Student: The target is phosphoglycolate phosphatase from Hydrogenedentes bacterium.

Target sequence: MRLILFDIDGTLTATSDADKDCYDRAFLRAFGVPLPTTDWHAYKHVTDTGIIHEVVEPAWGRPVAISEIEAFESAFLDELMMAFETNPGGFTEVPGACALLSALQKMENVAIALATGGMRKTALFKLSKIGIDGEQLAGGFANDAISRADIARIAAQRTGVQASDIVYVGDGMWDLLTSRELGMRYVGITRESNADRLREAGATALLEDYSDPAAFYAALETAKVPTLP

Starting nanobody: QVQLQESGGGLVQAGGSLRLSCAASGYTSSIKYTGWYRQAPGKEREFVAAIMRDGLAGYADSVKGRFTISRDNAKNTVYLQMNSLKPEDTAVYYCAARLGSGDDTEYWGQGTQVTVSS

Modelled complex:
């Protein structure tokens, strides 16, 4: 049994510009504190809850309550809904993502799950706009944990399958580092401009998208746990 | 580039009010956030309030309900109305502007002193 964990933003969905603008607005609306940057590499944990704890708690001088995190999730969902109404065409898939997931779901020896640094409601909304019903999939979200490693572990557990082979599919350095921490094989979905950085960090299987399914299946076979040279 | 000029600082008694202005000039069409930060002697600079181009505003807990940030897009000016001032509001107030999403560039004014006496 092979388990494939998919990140969402930049891996299945291609809404990054809309995401950043909506995230900025939701963060200010919910917490009254400006997000310092949308360069996600600047944060220790690249998850909605990790960023909230890193930014908001020092600014407030107190812990952030679960209800306040849920208010952010609701505000972010509202911003995404308004952005979609204004520009539905800005909510796209990474080419071939929907067809690939459909094909994988038909395979006997493959299970798939979602593992994202995003909150559940907003992640599922974005997936729904590219034709993926994320409610039908096991998943781990920022609601579940601060670290991506814990989120990925929870996503795998929720599948209920015992997998001898786990592949993590993601687009960012944070996905690669999570794969290394958990001993999972890594497939990177990235533009060539970012590929050298991921290769230097130990990535061996990189694709720009899923438009050639045979290339993805080959990547699943050749992917390795990313290790430092 | 973007230049920011603060005005409206001064000395005021506790319970009083001041209105700060931040006038932006230069390449202002790219500004996403404009905000106010303050720094008291011996303390780190802290966030006070920020406003987006469309008027969405946020406030630090310490000033919520007492301070109001607003903008006049025609004048490229952001205002901070400070009411019910307390001695602990005494600081140099800085205007800052941040460009569009993913841009790390920030522009800062020179600062204006606000002093609240009891």
């Amino acid at each position: 049994m092979r388990l494939i964990l998919f990140d969402i933003d930049g891996t299945l969905t291609a809404t990054s510009d809309a995401d950043k603008d909506c995230y900025d607005r939701a963060f200010l609306r919910a917490f009254g504190v400006p997000l310092p940057t949308t360069d996600w590499h600047a944060y220790k944990h690249v998850t909605d809850t990790g960023i909230i704890h890193e930014v908001v708690e020092p600014a407030w001088g107190r812990p952030v309550a679960i209800s306040e995190i849920e208010a952010f999730e609701s505000a972010f969902l509202d911003e995404l809904m308004m952005a979609f109404e204004t520009n539905p065409g800005g909510f796209t898939e990474v080419p071939g993502a929907c067809a690939l997931l459909s094909a994988l779901q038909k395979m006997e020896n493959v299970a798939i799950a979602l593992a994202t640094g995003g909150m559940r409601k907003t992640a599922l909304f974005k997936l729904s706009k590219i034709g993926i019903d994320g409610e039908q999939l096991a998943g781990g979200f920022a609601n579940d944990a601060i670290s991506r490693a814990d989120i990925a572990r929870i996503a795998a557990q929720r599948t209920g399958v015992q997998a001898s082979d786990i592949v993590y599919v993601g687009d960012g350095m944070w996905d690669l580092l999570t794969s290394r921490e958990l001993g999972m094989r890594y497939v990177g979905i990235t533009r060539e401009s970012n590929a050298d950085r991921l290769r230097e960090a130990g990535a061996t299987a990189l694709l720009e998208d899923y438009s050639d399914p045979a290339a993805f299946y080959a990547a699943l076979e050749t992917a390795k746990v990313p290790t430092l040279p | 580039q973007v230049q920011l000029q603060e005005s409206g600082g001064g000395l005021v008694q506790a319970g009083g009010s001041l209105r700060l202005s931040c006038a932006a000039s230069g390449y202002t069409s790219s500004i996403k956030y404009t905000g106010w930060y303050r720094q008291a002697p011996g303390k780190e600079r802290e966030f006070v309030a920020a406003i987006m181009r469309d008027g969405l505003a946020g406030y630090a807990d310490s000033v919520k309900g007492r301070f109001t940030i607003s903008r006049d897009n025609a004048k490229n000016t952001v205002y901070l109305q400070m009411n019910s001032l307390k001695p602990e509001d005494t600081a140099v107030y800085y205007c800052a502007a941040r460009l569009g999403s993913g841009d790390d560039t920030e522009y800062w004014g020179q600062g204006t002193q606000v002093t609240v006496s009891s």

Tutor: All the structures and outcomes we discuss are computed predictions, not measurements.

Student: Numbering sequentially along each chain, what does Y33F/S101A do to the nanobody?

Tutor: The modelled interface stays about level, so the parent sequence is unchanged. In CDR1, Y33 hydrogen bonds to the backbone of target D24 and packs against target D24 and P34, while F33, lacking the hydroxyl, holds no steady contact. In CDR3, the previously idle position 101 gains a backbone hydrogen bond to target D21, which may offset that loss.

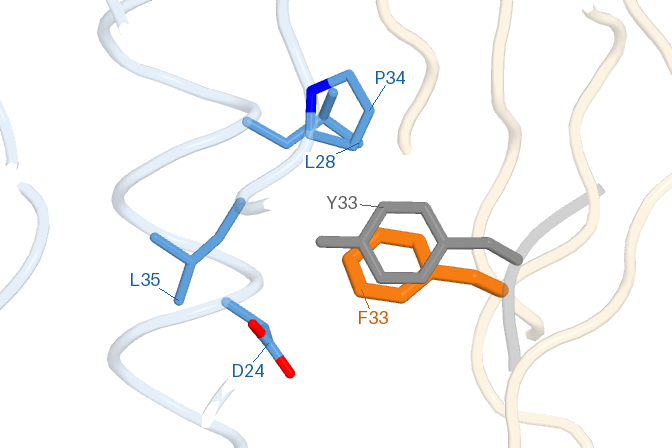
Y33F beside target D24, L28, P34 and L35, with the old side chain gray, the new one orange and target residues blue. The close-ups each come from a single predicted structure, whose polar contacts are dashed; the discussion ignores those that don't recur across predictions.

Student: What about G58A, in CDR2?

Tutor: The modelled interface deteriorates sharply, and the change is dropped. G58 only grazes target L28 and G32, yet with alanine the nanobody cannot be placed reliably. Space may be tight, or the backbone may prefer glycine, but the contacts do not settle it.

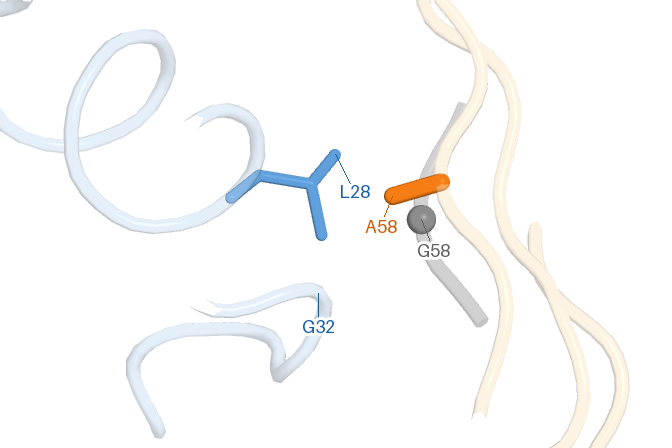
G58A with target L28 and G32.

Student: And K32L, in CDR1?

Tutor: The modelled interface deteriorates, so lysine stays. K32 forms salt bridges with target D21 and D24, on a helix, whereas neutral leucine only packs against D24. The nanobody's Y33 also moves its hydrogen bond from the backbone of target D24 to that of L35, and its R98 loses one to target P36. In this setting, the packing apparently cannot replace the charge pairing.

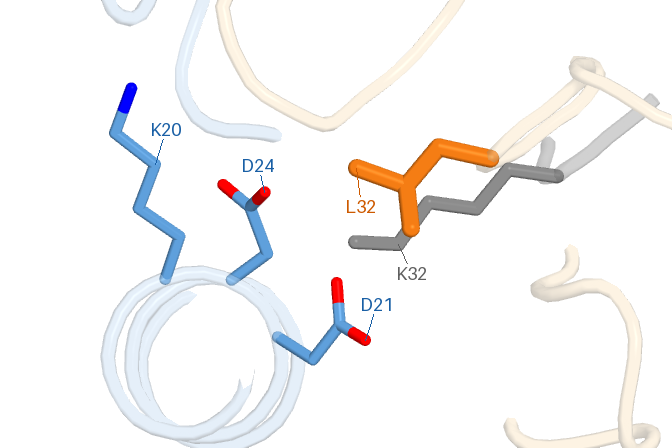
K32L near target K20, D21 and D24.

Student: How does K32Y/L56Y/A57F/Y59Q fare?

Tutor: It brings a large deterioration in the modelled interface and is discarded. No dependable pose emerges. The parent has the K32 salt bridges and, in CDR2, L56 against target R25 and L28, A57 brushing target L28, and Y59 bonded backbone to backbone with target G32. Lost charge or added aromatic bulk could be responsible, but no single change can be blamed.

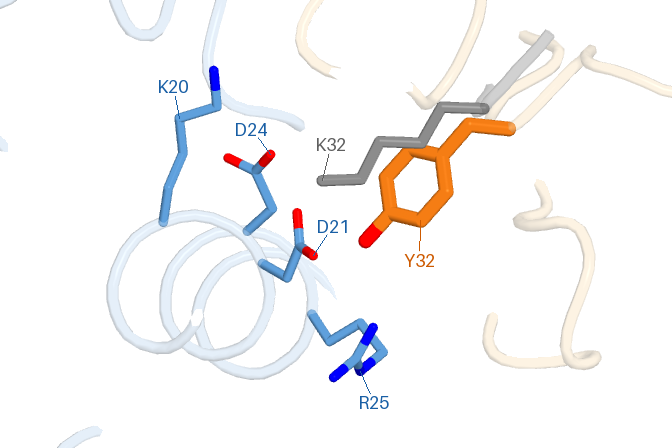
K32Y with target K20, D21, D24 and R25.

Student: What happens with K32R/Y33R/D54W/S101H?

Tutor: The modelled interface deteriorates severely, so the parent stands. Arginine preserves the charge at 32, but the changes remove the Y33 ring and the carboxylate of D54, in CDR2, which pairs with target R25. S101 has no steady contact to lose. Without a trustworthy pose, their effects cannot be separated.

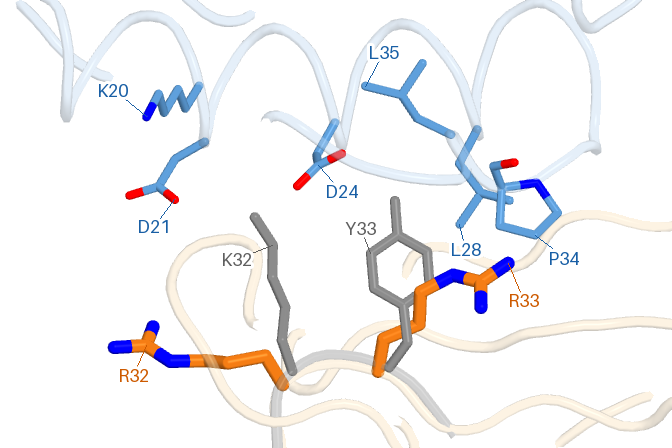
Y33R and K32R laid onto the parent's pose, with target K20, D21, D24, L28, P34 and L35.

Student: And Y33R/D54V?

Tutor: Again the modelled interface deteriorates greatly, and neither change is kept. The nanobody finds no convincing placement. Flexible, charged arginine may be a poor substitute for a ring lying on target P34, and valine cannot form a salt bridge with target R25. Either could matter.

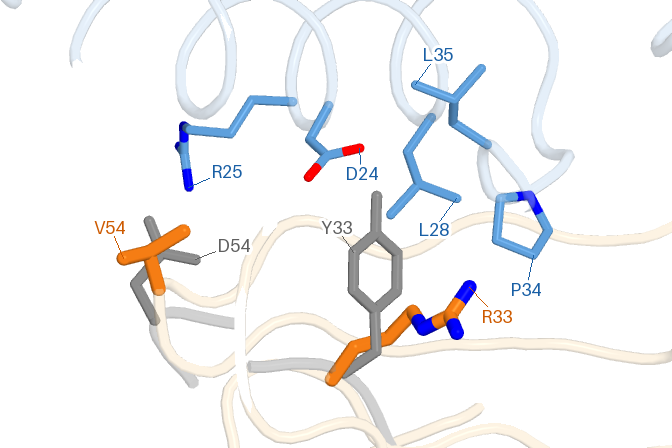
Y33R and D54V laid onto the parent's pose, with target D24, R25, L28, P34 and L35.

Student: What does L56F do?

Tutor: The modelled interface improves, and this becomes the parent sequence. L56 packs against target R25 and L28, while F56 lies on L28 and R29. A flat ring plausibly suits that leucine and the arginine's long side chain. Around it, the nanobody's A50 reaches target L28, K32 adds packing on target D21, and Y33 bonds to the side chain of target D24 instead of its backbone. The gain comes despite D54 losing its salt bridge with target R25.

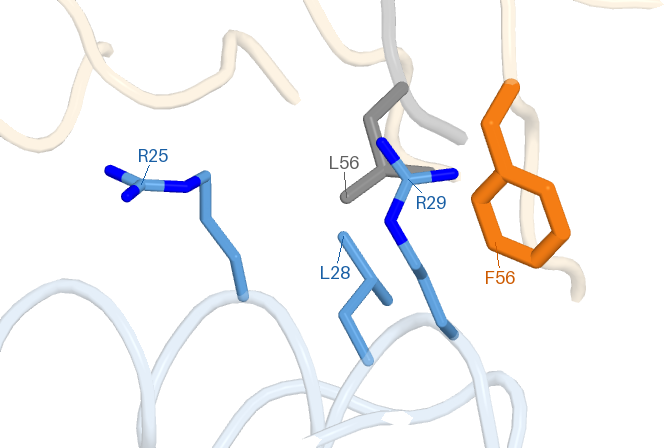
L56F against target R25, L28 and R29.

Student: What about L99F/G100D/D103I/D104Y, all in CDR3?

Tutor: This round makes the modelled interface deteriorate badly, and it is set aside. In the parent, L99 and G100 skim target D21, D103 has no steady partner, and D104 hydrogen bonds to target T37 and the backbone of T38. The variant has no reliable pose. An aspartate near target D21 might be repelled, or the bulkier loop might not fit.

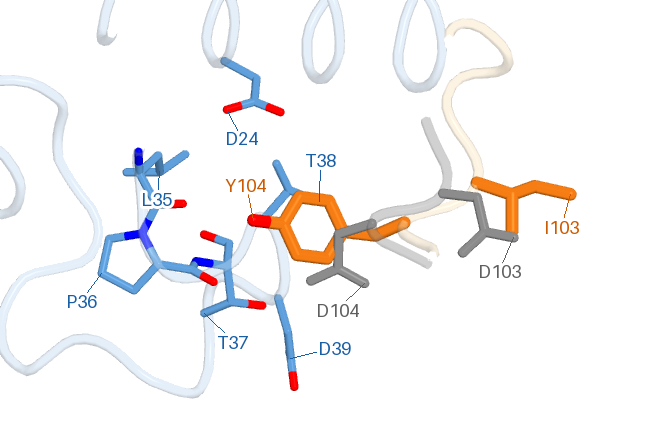
D104Y and D103I laid onto the parent's pose, with target D24 and L35 through D39.

Student: How about K32L/G102R?

Tutor: Together they improve the modelled interface and give the new parent sequence. L32 gives up the salt bridges but keeps packing on target D21 and D24. In CDR3, G102 has a backbone hydrogen bond to target D21, whereas R102 merely brushes target D17. Meanwhile, the nanobody's R98 gains packing on target D24, and S101 packs on target K20 and bonds to the backbone of D17. Since K32L alone hurts in the starting sequence, its effect probably depends on context, perhaps F56 or the shifted CDR3 contacts.

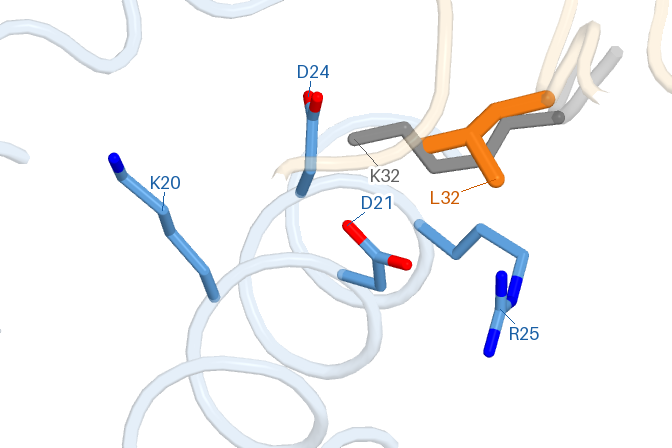
K32L with target K20, D21, D24 and R25.

Student: What is the effect of R98F, in CDR3?

Tutor: The modelled interface deteriorates steeply, so arginine remains. R98 packs on target D24, forms a salt bridge with it and hydrogen bonds to the backbone of target L35, linking the helix to the neighbouring loop. Phenylalanine has neither charge nor side-chain donors, and makes no lasting contact. The bond from nanobody S101 to target D17 also goes.

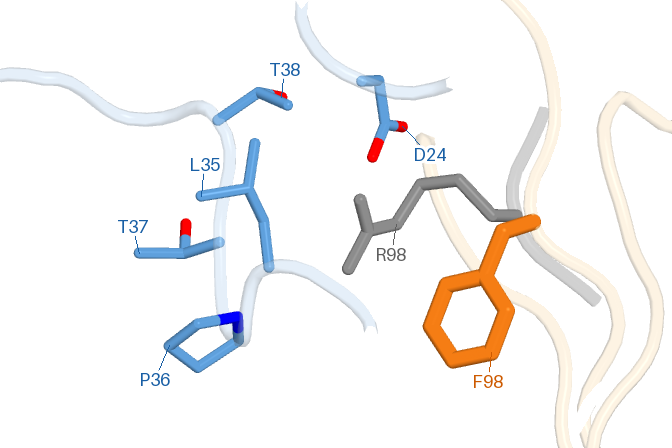
R98F near target D24, L35, P36, T37 and T38.

Student: And D54Y/G58R?

Tutor: The parent is retained, because the modelled interface deteriorates drastically. D54 now pairs with target R29, a salt bridge tyrosine cannot make, and arginine puts a long side chain where G58 grazes target G32. Both are plausible problems, but there is no credible pose to tell them apart.

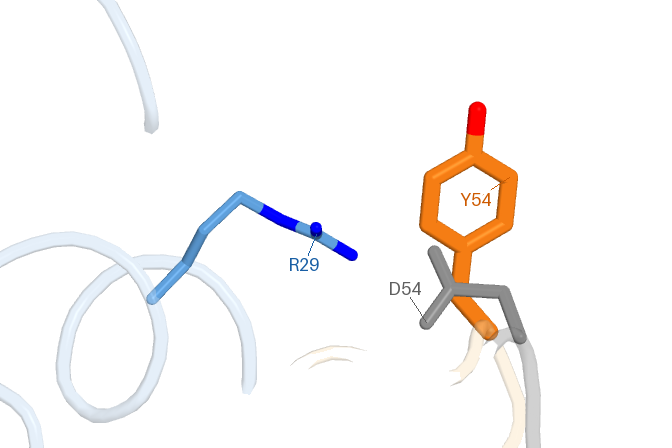
D54Y laid onto the parent's pose, with target R29.

Student: What comes of G58S/Y59D/S101G/D104I?

Tutor: The modelled interface is essentially unchanged, and the parent stays. S58 packs on target G32 and hydrogen bonds to its backbone, while D59 loses the faint touch Y59 has there. G101 keeps the backbone bond to target D21 but sheds serine's other contacts with target D17, K20 and D21. I104 trades a salt bridge with target K20 for packing on target K20, D24 and T38. Gains and losses may cancel. Notice that serine fits at 58 here, so lack of room cannot fully explain the alanine result.

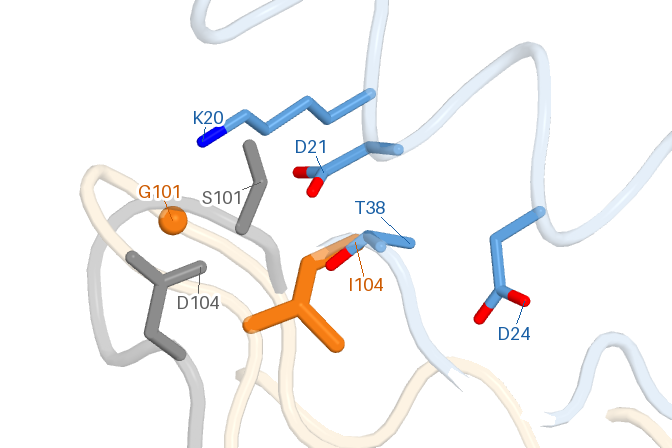
S101G and D104I with target K20, D21, D24 and T38, the old binder laid onto the new pose.

Student: What about R53N/S101G/R102G/E106D?

Tutor: An improvement in the modelled interface makes this the parent sequence. G101 retains the backbone hydrogen bond to target D21, and G102 replaces arginine's slight touch on target D17 with a backbone bond to target K20. Position 53, in CDR2, has no steady contact either way, and 106, in CDR3, only skims target P36. Glycines may let the loop settle against the helix, though no change is isolated.

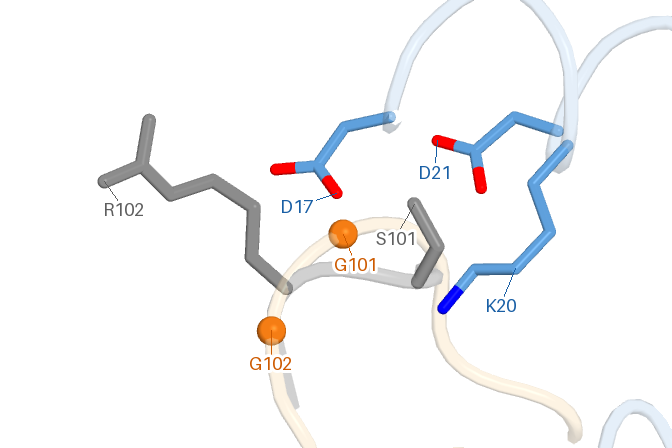
S101G and R102G beside target D17, K20 and D21.

Student: How does L32K/M52F/F56L/G101S turn out?

Tutor: The modelled interface deteriorates heavily, and all are rejected. L32 packs on target D21, D24 and R25, but K32 hardly reaches D21. In CDR2, M52 covers target R25, L28 and R29, while F52 shifts to D24, R25 and L28. L56 touches target R25 and R29, losing the ring's contact with L28. S101 bonds to target D17 instead of D21. Nanobody Y33 also loses its hold on target D24 and L28, which suggests the whole fit is disturbed.

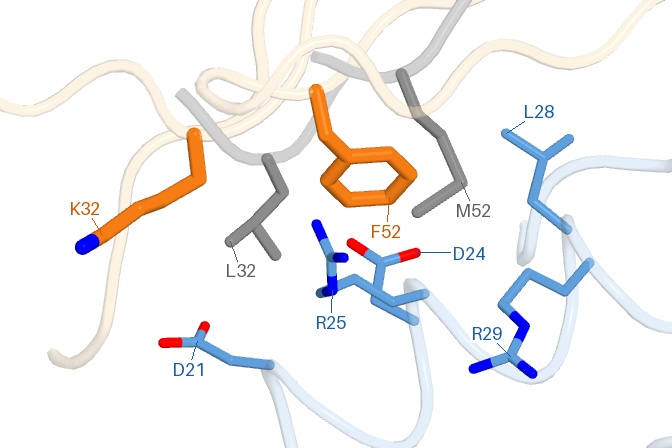
M52F and L32K with target D21, D24, R25, L28 and R29.

Student: And A50W, in CDR2?

Tutor: The modelled interface deteriorates markedly, so alanine is kept. Both residues pack on target L28, and tryptophan adds packing and a hydrogen bond at target G32. However, nanobody L32 loses target D24 and R25, and framework F47 loses target V33. The large ring probably pushes its neighbours off their partners.

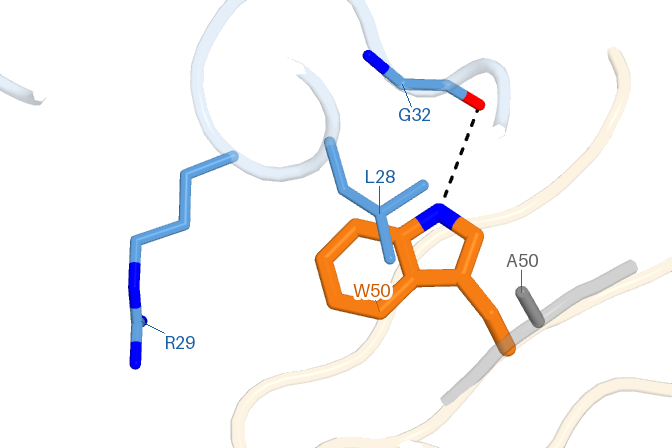
A50W near target L28, R29 and G32.

Student: What does R98K/G101I give?

Tutor: It gives a strong deterioration in the modelled interface, leaving the parent in place. K98 keeps the salt bridge with target D24 but loses arginine's packing on target D24 and T38 and its bond to the L35 backbone. I101 keeps the backbone bond to target D21 and adds packing on target D17, A18 and D21. Yet nanobody L32 loses target D24 and R25, and Y33 loses its hydrogen bond. Charge alone may be insufficient at 98, or isoleucine may displace the loop.

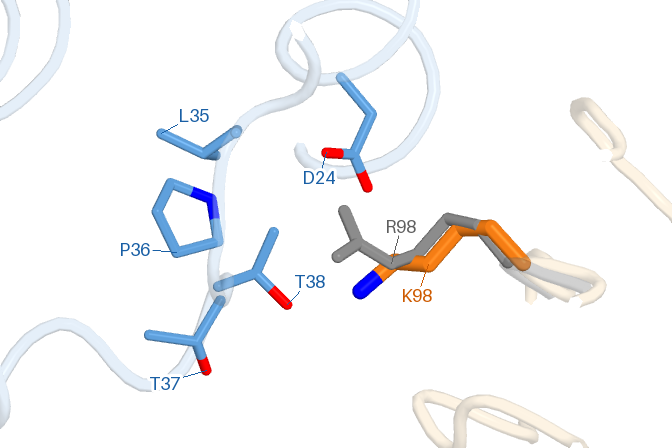
R98K with target D24, L35, P36, T37 and T38.

Student: Which design is best overall?

Tutor: The one carrying K32L/R53N/L56F/S101G/E106D relative to the start. Its modelled interface is greatly improved and confidently predicted.

Final nanobody: QVQLQESGGGLVQAGGSLRLSCAASGYTSSILYTGWYRQAPGKEREFVAAIMNDGFAGYADSVKGRFTISRDNAKNTVYLQMNSLKPEDTAVYYCAARLGGGDDTDYWGQGTQVTVSS

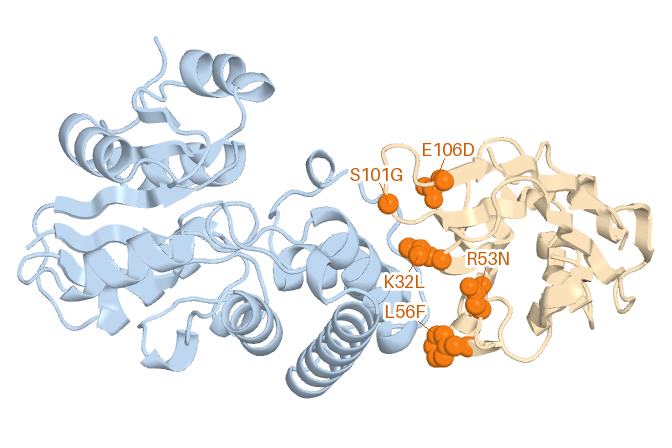
The whole final complex, with the target pale blue, the binder pale orange and side chains that differ from the start as orange spheres.

Student: So what does this target want from a binder?

Tutor: The predictions favor close packing along the target helix from K20 to R29, with polar anchors. On the nanobody, they favor arginine at 98, bridging target D24 and the L35 backbone, and tyrosine at 33, bonding to target D24 and packing on L28 and P34. Around target L28 they favor nonpolar side chains: small alanine at 50, flexible methionine at 52 and phenylalanine at 56. Leucine suits 32 in the later sequences, and aspartate at 54 complements target R29. Glycines at 101 and 102 offer backbone bonds to target D21 and K20, while F47 and the Y59 backbone hold the target's G32 to P34 loop.

They disfavor tryptophan at 50, alanine at 58 and phenylalanine at 98. Replacing D54, or putting arginine at 33 or lysine at 98, also looks risky, although those appear only in combinations. Above all, they disfavor new contacts that cost the nanobody its fit around target D24.